Mutational analysis of an antibody Fv against a Bacteroidota thioredoxin family protein

The target was a thioredoxin family protein from Bacteroidota, or possibly one domain of it. Its site comprised a helix with exposed hydrophobic side chains, flanked by polar loops and several basic residues.

Target sequence: MNWLELNSESELSEIEKISFAHPVVVFKHSTRCPVSVFAKKTFEREWKMPQDEFPVYLLDLLSFRSVSNAVAEKFNVIHQSPQLIVLQNGKVIYAESHEAISANDAAKAASATVS

Starting Fv: VH: QVQLQESGPGLVKPSETLSLTCTVSGGSSSSTIKIWGWIRQPPGKGLEWIGSILSSGSALYNPSLKSRVTISVDTSKNQFSLKMNSMTAADTAVYYCAREMYVYDVDDTEEDYSLFEYWGQGTLVTVSS VL: QSALTQPPSVSGAPGQRVAISCTGSSANVGDRNYVHWYQQLPRTAPKLLIYGNSERPSGVPDRFSGSQSGTSASLVITGLQPEDEADYFCQSFDSILDRDVFGTGTKVTVL

Computed backbone of the complex, before any changes:
């Protein structure tokens, strides 16, 4: 798994633009939280989509709190930790948190809207 | 109130596999995320985390033990288990199972954390020829 | 491997104050992490004493208190009583190693 780092608010406009060509995954991760570590490891194991067609971003919540807040505001999604978000055409098409995060469901959501 | 009970053999021969089961009773089934852990304590020494598992089967292990340890969960029996291969005298310890409780901030502005809320009584496992 | 260092022992007379340190790194103690404390009475399982640096579970006397500053946490026992003679362990989650870590343990002796 090659995570792209989301560490600047200025990247959100570019991520929105990319979402018009490819579904984009954003994983909000807390490095001090075992639940978030479990969720990230499970996602890494189960995510099978090609990364050149489905960019995956990791947002380190402890280091980039303001970026996390900007994601919630820009895409109108209530913040949770951990949280997985899939963006397409500037819109959230999948959002889940904690144990409800599913790589399979996120991939299904991304694939269903590509056509 | 959640209660945990360890079960398994108290004596294991060197090079054999330890198999322990923790049976969970009581508590709320609809509440927060549940993480189940194994911790051991050699006689007269400190606590060593072995690993933790979610009800979904996702596990984290102490890197120093990872090559010999498997933790599994059976939600239908309210049990989780520990297997540790290649036991040696250095593995003689009291083995505890515990529930790791997830705590999160109401505002979601601070990251969540977890702690070992409930512990079993512990079971002494002696490795001896 | 333990990442959290505690003094091996502390002692005090009944009624006195003792403090137990728990020293780690920015990966496991500090602004990014929470420290929990457990009391282990002789021949018993550990019991949660303090969580989230300073919170007391129901049933824990207010003479037990916790705090955190820098890369160190502290458990303070005031009005020390004979039943406080026990082993005390800190614990946190290490954000680099992705593991729960316990402190080395401190034996409190009541003189």
């Amino acid at each position: 798994m090659n995570w792209l780092e989301l560490n600047s608010e200025s990247e959100l406009s570019e991520i929105e633009k990319i979402s018009f060509a490819h579904p984009v995954v954003v994983f909000k991760h807390s490095t001090r939280c075992p639940v978030s570590v479990f969720a990230k490891k499970t996602f890494e194991r189960e995510w099978k989509m090609p990364q050149d067609e489905f960019p995956v971003y990791l947002l380190d919540l402890l280091s980039f709190r303001s970026v996390s807040n900007a994601v919630a505001e820009k895409f109108n999604v209530i913040h949770q930790s951990p949280q997985l978000i899939v963006l397409q055409n500037g819109k959230v098409i999948y959002a889940e948190s904690h144990e409800a995060i599913s790589a399979n469901d996120a991939a299904k959501a991304a694939s269903a809207t590509v056509s | 109130q959640v209660q945990l009970q360890e079960s398994g053999p108290g004596l294991v021969k060197p090079s054999e596999t330890l198999s322990l089961t923790c049976t969970v009773s009581g508590g709320s089934s609809s509440s927060t995320i549940k993480i189940w852990g194994w911790i051991r304590q050699p006689p007269g020494k400190g606590l060593e985390w072995i690993g933790s598992i979610l009800s979904s089967g996702s596990a984290l292990y102490n890197p120093s033990l990872k090559s010999r340890v498997t933790i599994s969960v059976d939600t239908s029996k309210n049990q989780f288990s520990l297997k540790m291969n290649s036991m040696t005298a250095a593995d003689t310890a009291v083995y505890y199972c515990a529930r790791e409780m997830y705590v999160y901030d109401v505002d979601d502005t601070e990251e969540d954390y977890s702690l070992f809320e409930y512990w079993g009584q512990g079971t002494l496992v002696t490795v001896s020829s | 491997q333990s990442a959290l260092t505690q003094p091996p022992s502390v002692s005090g007379a009944p009624g006195q104050r003792v403090a137990i340190s728990c020293t780690g790194s920015s990966a496991n103690v500090g602004d990014r992490n929470y420290v929990h404390w457990y009391q282990q009475l002789p021949r018993t399982a550990p019991k949660l004493l303090i969580y989230g640096n300073s919170e007391r579970p129901s049933g824990v006397p207010d003479r037990f208190s916790g705090s955190q500053s820098g890369t160190s946490a502290s458990l303070v026992i005031t009005g020390l009583q004979p039943e406080d003679e026990a082993d005390y362990f800190c614990q946190s989650f290490d954000s680099i190693l992705d593991r729960d870590v316990f402190g080395t343990g401190t034996k409190v002796t009541v003189l």

All structures and outcomes were computational predictions, and none was confirmed by experiment. Numbering runs sequentially along each chain, and residues without a heavy-chain or light-chain label belong to the target. Each round mutated the incumbent, the best design up to that point.

Round 1. Heavy-chain Ile33→Leu + light-chain Phe93→Leu + Ser95→Asp altered residues that packed, respectively, on Val35, His98 and Glu99; on Arg32, Pro34 and Val37; and on Thr31. In the predictions, this variant looked like a far worse binder than the incumbent. No reliable pose emerged, perhaps because both hydrophobic contacts were reshaped at once.

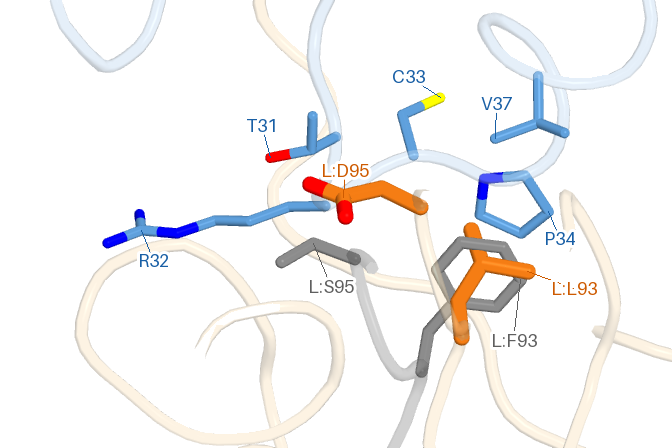
Light-chain Phe93→Leu + Ser95→Asp near Thr31, Arg32, Pro34 and Val37, with old side chains gray, new ones orange and target residues blue. In every panel, a dashed line is a polar contact in that particular model; the text goes by what most predictions agree on, which may be fewer bonds.

Round 2. Heavy-chain Ser58→His + Glu111→Gln + light-chain Tyr34→Gln replaced a hydrogen-bond partner of Thr42, a marginal neighbor of Ser81 and a ring lying against Arg32. Incorporating them was predicted to reduce affinity sharply. The complex could not be modelled confidently, so the cause remained unclear.

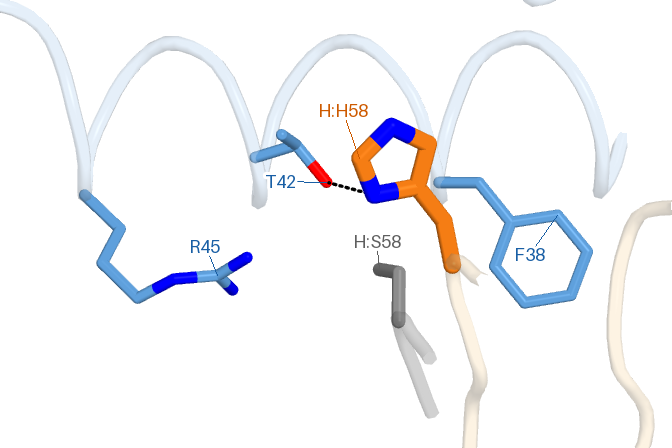
Heavy-chain Ser58→His near Phe38, Thr42 and Arg45.

Round 3. In heavy-chain Thr109→Arg + Glu110→Gly + light-chain Tyr34→Ser, the threonine had no stable contact, the glutamate grazed Arg65 and the tyrosine packed on Arg32. Predicted binding strength seemed lower than for the incumbent. The new arginine and glycine made backbone hydrogen bonds with Arg65 and Arg32, respectively, but the serine scarcely reached Arg32. Lost aromatic packing and a more positive loop beside these arginines may have outweighed the gains.

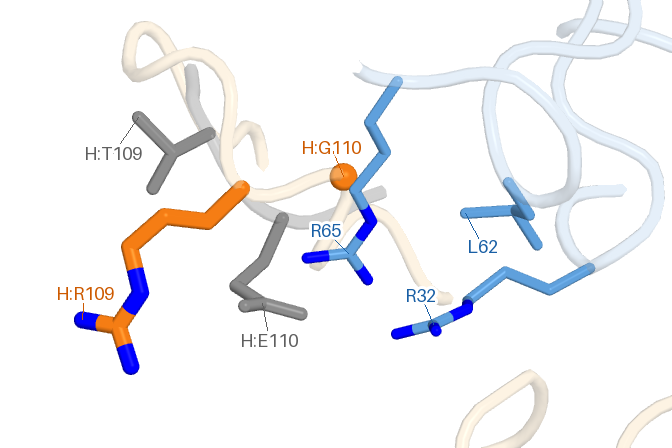
Heavy-chain Thr109→Arg + Glu110→Gly near Arg32, Leu62 and Arg65.

Round 4. Heavy-chain Leu54→Phe + Ser58→Thr + Tyr104→His changed a residue packed on Phe38, one hydrogen-bonded to Thr42 and one without lasting contact. The variant looked like a better binder in the predictions and became the incumbent. The phenylalanine spanned Phe38 and Glu99, while the threonine packed on Phe38 and Lys41 and hydrogen-bonded to Thr42 and Arg45. Heavy-chain Ser56 also engaged Thr42 and Arg45; the histidine stayed unengaged. Threonine probably suited this helix by adding a methyl while keeping the hydroxyl.

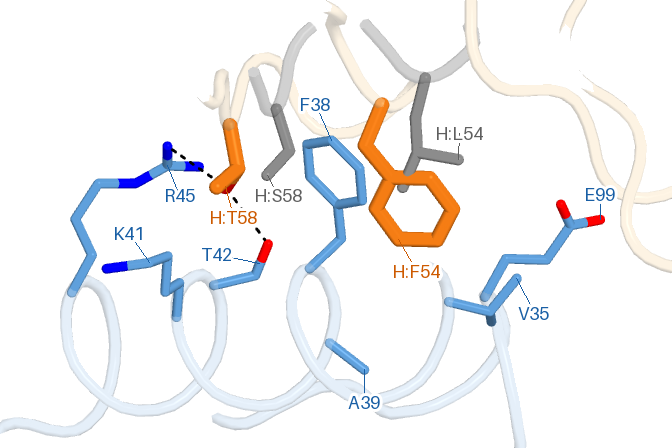
Heavy-chain Leu54→Phe + Ser58→Thr near Phe38, Lys41, Thr42, Arg45 and Glu99.

Round 5. Heavy-chain Phe54→Leu + Asp112→Arg + Ser114→Pro replaced the ring on Phe38 and Glu99, an aspartate skirting Cys33 and Ser81, and a serine grazing Pro34. Incorporating them was expected to lower affinity greatly. No dependable pose was found. Leucine had been tolerated in the starting design, so charge reversal or proline's backbone constraint seemed likelier causes.

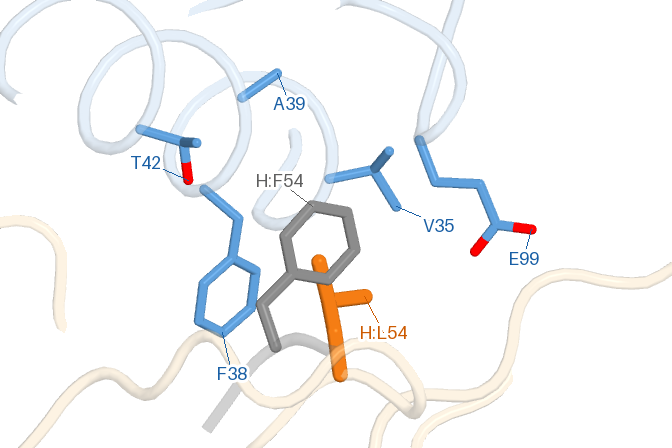
Heavy-chain Phe54→Leu near Val35, Phe38 and Glu99.

Round 6. In heavy-chain Ile33→Trp + Leu60→Lys + Asp108→Ser, the isoleucine had packed on Val35 and His98, the leucine covered Val37, Phe38 and Lys41, and the aspartate brushed His79. Computed binding strength seemed far below the incumbent's. The pose was uncertain; tryptophan may have been too bulky, and lysine would have put charge on a hydrophobic patch beside Lys41.

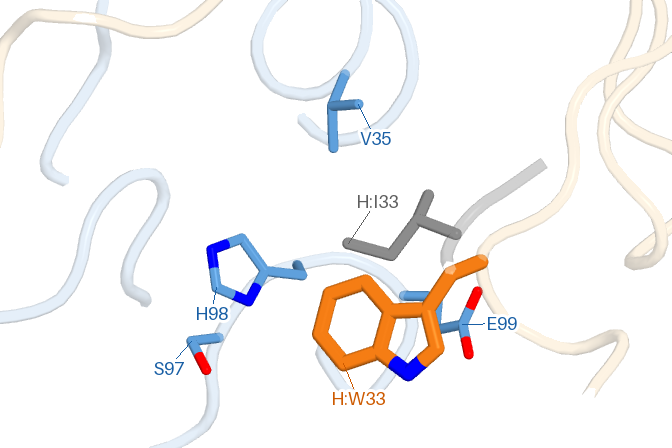
Heavy-chain Ile33→Trp, laid onto the earlier design's pose, near Val35, His98 and Glu99.

Round 7. Heavy-chain Ile35→Lys + Tyr102→Trp + light-chain Ser95→Leu altered an isoleucine on Val35 and Phe38, a tyrosine that packed on Val35 and His98 and hydrogen-bonded to the Ser81 backbone, and a serine on Arg32. As modelled, the variant looked like a worse binder. The pose shifted, and the lysine held no stable contact. Tryptophan kept the packing without the hydrogen bond, and leucine added Pro34, but heavy-chain Ile33 left Val35 and His98. Charge probably fitted poorly against Val35 and Phe38.

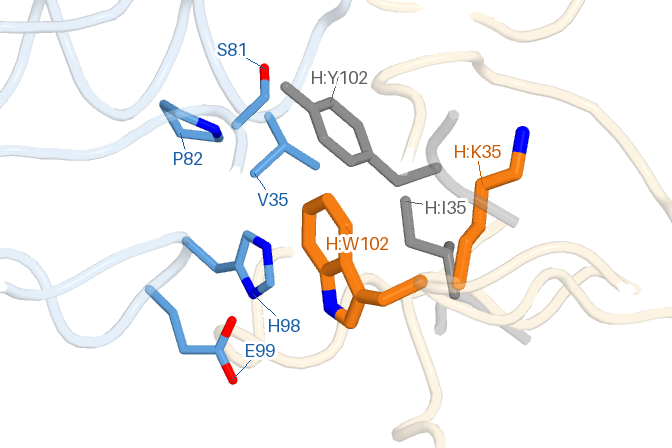
Heavy-chain Ile35→Lys + Tyr102→Trp near Val35, Ser81 and His98, with the old binder laid onto the new pose.

Round 8. Heavy-chain Phe54→Leu + Leu60→Ala + light-chain Ser95→Lys changed residues resting on Phe38 and Glu99; on Val37, Phe38 and Lys41; and on Arg32. Incorporating them was predicted to cut affinity severely. No trustworthy pose resulted. Two smaller side chains may have uncovered Phe38, while the lysine risked repulsion from Arg32.

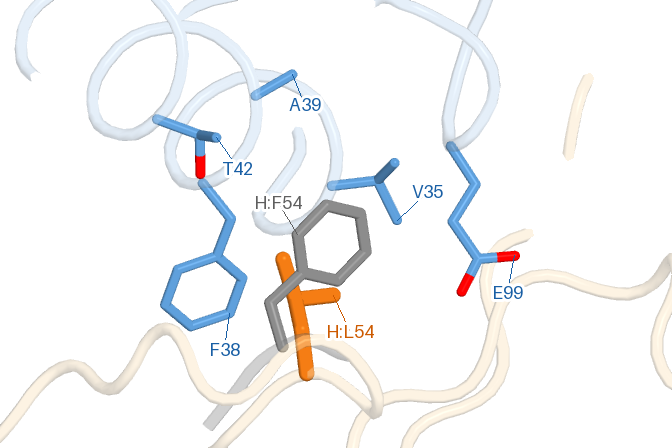
Heavy-chain Phe54→Leu near Phe38, Ala39 and Glu99.

Round 9. Heavy-chain Ile35→Leu + Phe54→Ile + Thr58→Trp replaced three residues around Phe38, which also touched Val35; Glu99; and Lys41, Thr42 and Arg45, respectively. Predicted binding strength seemed lower than the incumbent's. The new isoleucine kept both partners, but leucine lost Val35, and tryptophan packed on Phe38 and Arg45 without hydrogen bonds. Heavy-chain Ser56 also lost Thr42 and Arg45, suggesting that bulk disrupted this polar network.

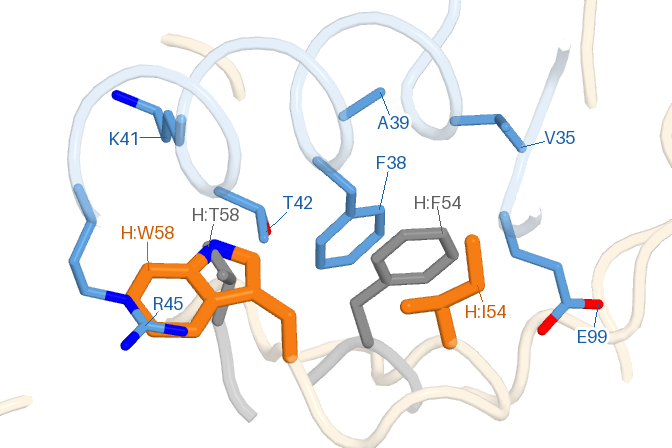
Heavy-chain Phe54→Ile + Thr58→Trp near Phe38, Thr42, Arg45 and Glu99.

Round 10. Heavy-chain Thr58→Leu + Tyr102→Lys + light-chain Asp31→Glu replaced the hydroxyl bonded to Thr42 and Arg45, the ring engaging Val35, Ser81 and His98, and an aspartate at the fringe of Arg32. The variant looked like a weaker binder by prediction. Leucine packed on Phe38, Lys41 and Arg45 without hydrogen bonds, lysine disengaged, and glutamate remained peripheral. Losing both hydroxyls and the ring was a plausible cause.

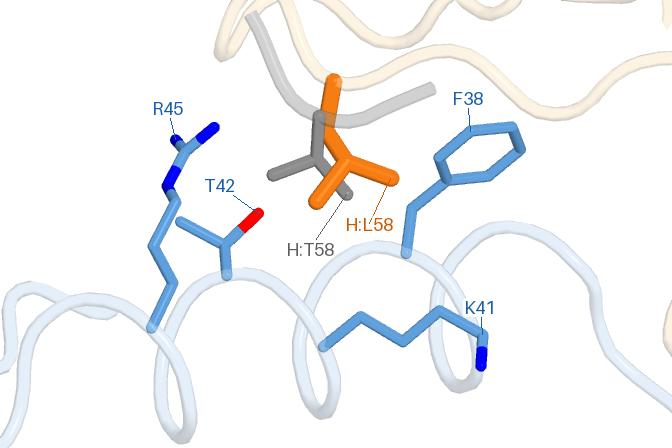
Heavy-chain Thr58→Leu near Phe38, Lys41, Thr42 and Arg45.

Round 11. In heavy-chain Ile53→Trp + Tyr102→Leu + light-chain Asp98→Ile, the isoleucine had grazed Phe38, the tyrosine engaged Val35, Ser81 and His98, and the aspartate packed on Val37. Incorporating these mutations was expected to reduce affinity markedly. Leucine retained only Val35, while tryptophan and the new isoleucine hardly met Phe38 and Val37. The added hydrophobic groups apparently did not offset the tyrosine's lost contacts.

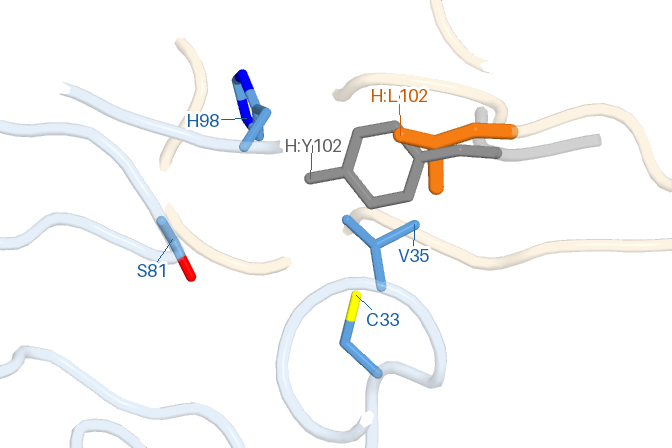
Heavy-chain Tyr102→Leu near Val35, Ser81 and His98.

Round 12. Heavy-chain Glu100→Tyr + light-chain Asn33→Ser + Asp98→Glu changed a residue grazing Pro34 and two packed on Arg32 and Val37, respectively. Computed binding strength seemed higher than the incumbent's, and the variant replaced it. Tyrosine packed on Pro34, serine largely withdrew from Arg32, and glutamate kept Val37 while forming a salt bridge with Lys41. Heavy-chain Glu111 paired with Arg32, although heavy-chain Tyr102 lost its Ser81 bond. A ring against proline and a longer acid reaching Lys41 may both have helped.

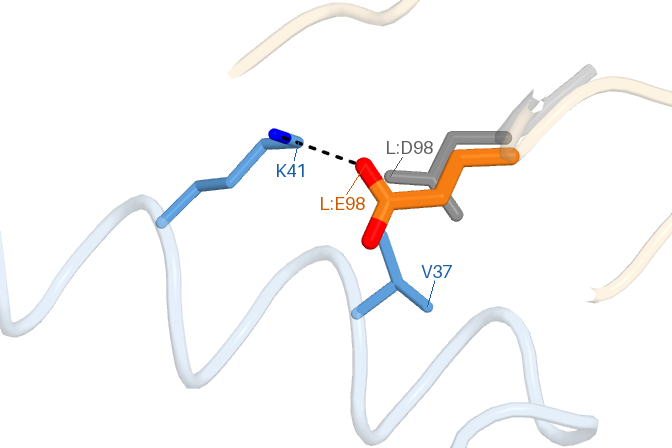
Light-chain Asp98→Glu near Val37 and Lys41.

Round 13. Heavy-chain Ile33→Asn + Thr58→Gln + Ser114→Ile altered residues contacting Val35 and His98; Phe38, Thr42 and Arg45; and Pro34. The modelled variant looked like a worse binder. Asparagine gained a backbone hydrogen bond to Glu99 but lost Val35, and glutamine bonded to Arg45 but not Thr42. These losses apparently outweighed the new isoleucine's packing on Cys33, Pro34 and Val35.

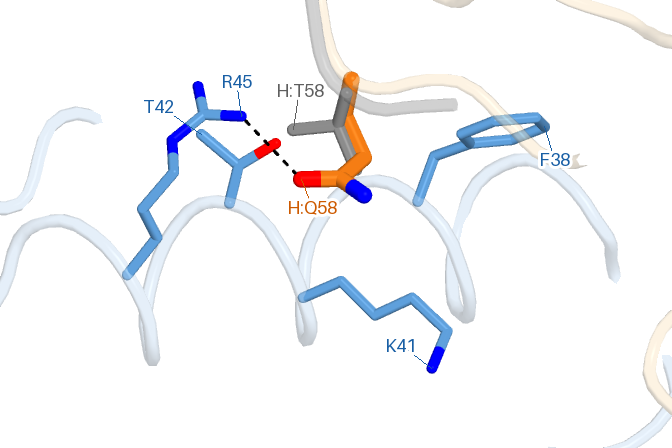
Heavy-chain Thr58→Gln near Phe38, Thr42 and Arg45.

Round 14. Heavy-chain Lys34→Arg + His104→Gly + Val106→Thr changed three residues with no persistent target contact. Incorporating them was predicted to boost affinity, and the variant became the incumbent. Arginine engaged Glu99 through packing, a salt bridge and a backbone hydrogen bond, while glycine and threonine remained unengaged. Heavy-chain Ser55 also bonded to Glu99 and heavy-chain Tyr102 regained Ser81, although heavy-chain Glu111 lost its Arg32 salt bridge. Pairing with Glu99 was the likeliest benefit, though the other mutations may have reshaped their loop.

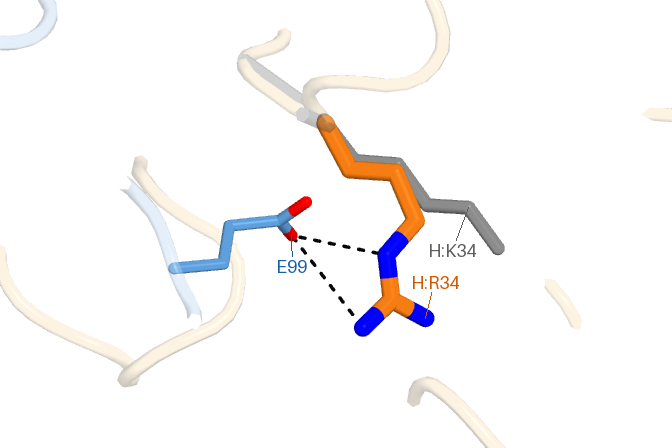
Heavy-chain Lys34→Arg near Glu99.

Round 15. Heavy-chain Ile33→Ser + Ser52→Met + Asp112→Ser replaced residues packed on Val35, His98 and Glu99; on Phe38; and on Ser30 and Cys33. Predicted binding strength seemed far lower than the incumbent's. The first serine kept only Glu99, methionine found no stable partner, and the second serine bonded to Ser81 instead. Heavy-chain Arg34 lost its bonds to Glu99 and heavy-chain Ile35 left Phe38, suggesting that the central interface had loosened.

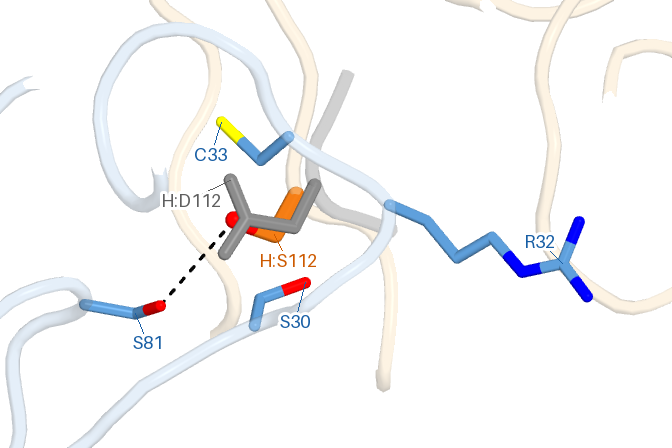
Heavy-chain Asp112→Ser near Ser30, Cys33 and Ser81.

Round 16. In heavy-chain Tyr102→Phe + Tyr113→His + light-chain Ser95→Leu, the first tyrosine had packed on Cys33, Val35 and His98 and hydrogen-bonded to His98 and the Ser81 backbone. The second skimmed Arg32 and Cys33, and the serine touched Thr31 and Arg32. The variant looked like a much worse binder in the predictions. Phenylalanine lost Cys33 and both hydrogen bonds, histidine disengaged, and leucine kept only Arg32. Heavy-chain Asp105 also lost its bonds to Arg65 and His79, so the missing hydroxyl may have helped position the whole loop.

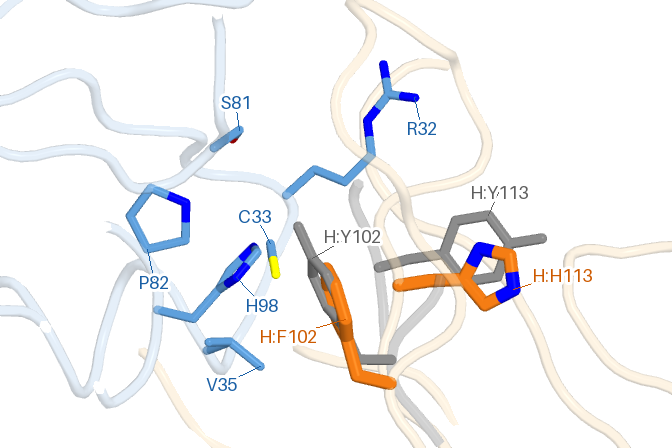
Heavy-chain Tyr102→Phe + Tyr113→His near Arg32, Cys33, Ser81 and His98.

Round 17. Heavy-chain Gly57→Ile + Tyr102→Gln + light-chain Phe93→Trp changed a glycine grazing Arg45, the tyrosine engaging Cys33, Val35, Ser81 and His98, and a ring on Arg32, Pro34 and Val37. Incorporating them was expected to reduce affinity. Isoleucine packed on Thr42, Arg45 and Glu46, and tryptophan added Phe38, but glutamine kept only Val35. Heavy-chain Arg34 and Ser55 lost bonds to Glu99, as did heavy-chain Ser56 to Thr42. Extra packing apparently could not replace these polar interactions.

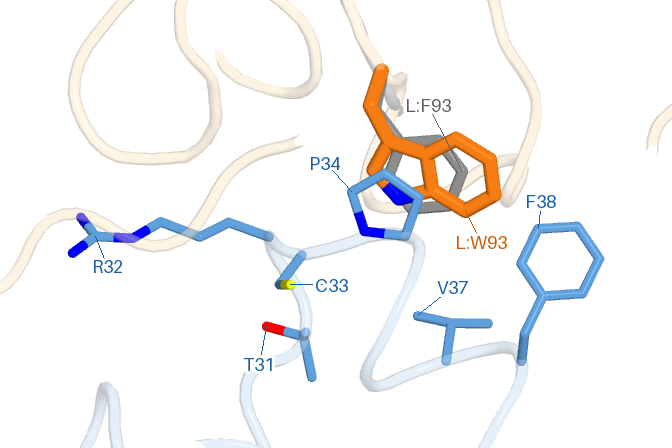
Light-chain Phe93→Trp near Arg32, Pro34, Val37 and Phe38.

The best design was that of round 14, which also carried the mutations of rounds 4 and 12, with heavy-chain position 104 ending as glycine. It had a confidently modelled interface and was predicted to bind far better than the starting Fv.

Final Fv: VH: QVQLQESGPGLVKPSETLSLTCTVSGGSSSSTIRIWGWIRQPPGKGLEWIGSIFSSGTALYNPSLKSRVTISVDTSKNQFSLKMNSMTAADTAVYYCARYMYVGDTDDTEEDYSLFEYWGQGTLVTVSS VL: QSALTQPPSVSGAPGQRVAISCTGSSANVGDRSYVHWYQQLPRTAPKLLIYGNSERPSGVPDRFSGSQSGTSASLVITGLQPEDEADYFCQSFDSILERDVFGTGTKVTVL

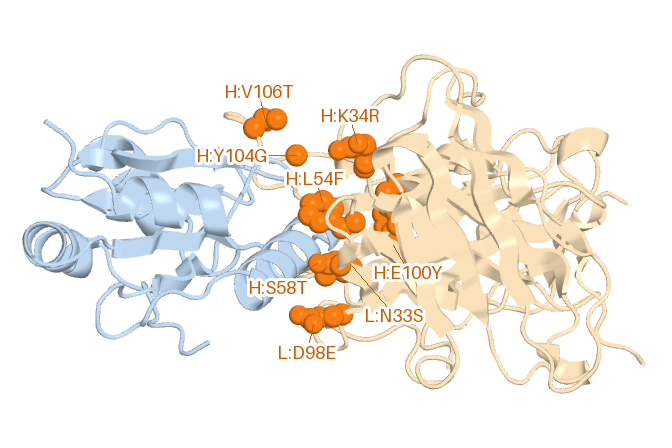
The final complex, with the target pale blue, the binder pale orange and side chains differing from the start as orange spheres.

Because mutations always came in groups, individual preferences remained inferences. The predictions favored hydrophobic cover for Pro34, Val35, Val37 and Phe38, supplied by heavy-chain Ile33, Ile35, Phe54, Leu60 and Tyr100 and light-chain Phe93. Around this core they favored small hydroxyl residues, heavy-chain Ser56 and Thr58, at Thr42 and Arg45; the ring and hydroxyl of heavy-chain Tyr102 at Ser81 and His98; and light-chain Tyr34 against Arg32. Complementary charges completed the interface, with heavy-chain Arg34 at Glu99, heavy-chain Asp105 and Glu110 at Arg65, and light-chain Glu98 at Lys41. The predictions disfavored variants that replaced heavy-chain Ile33 or Tyr102, enlarged heavy-chain position 58 beyond threonine, put lysine on the hydrophobic patch, or traded polar bonds for bulk.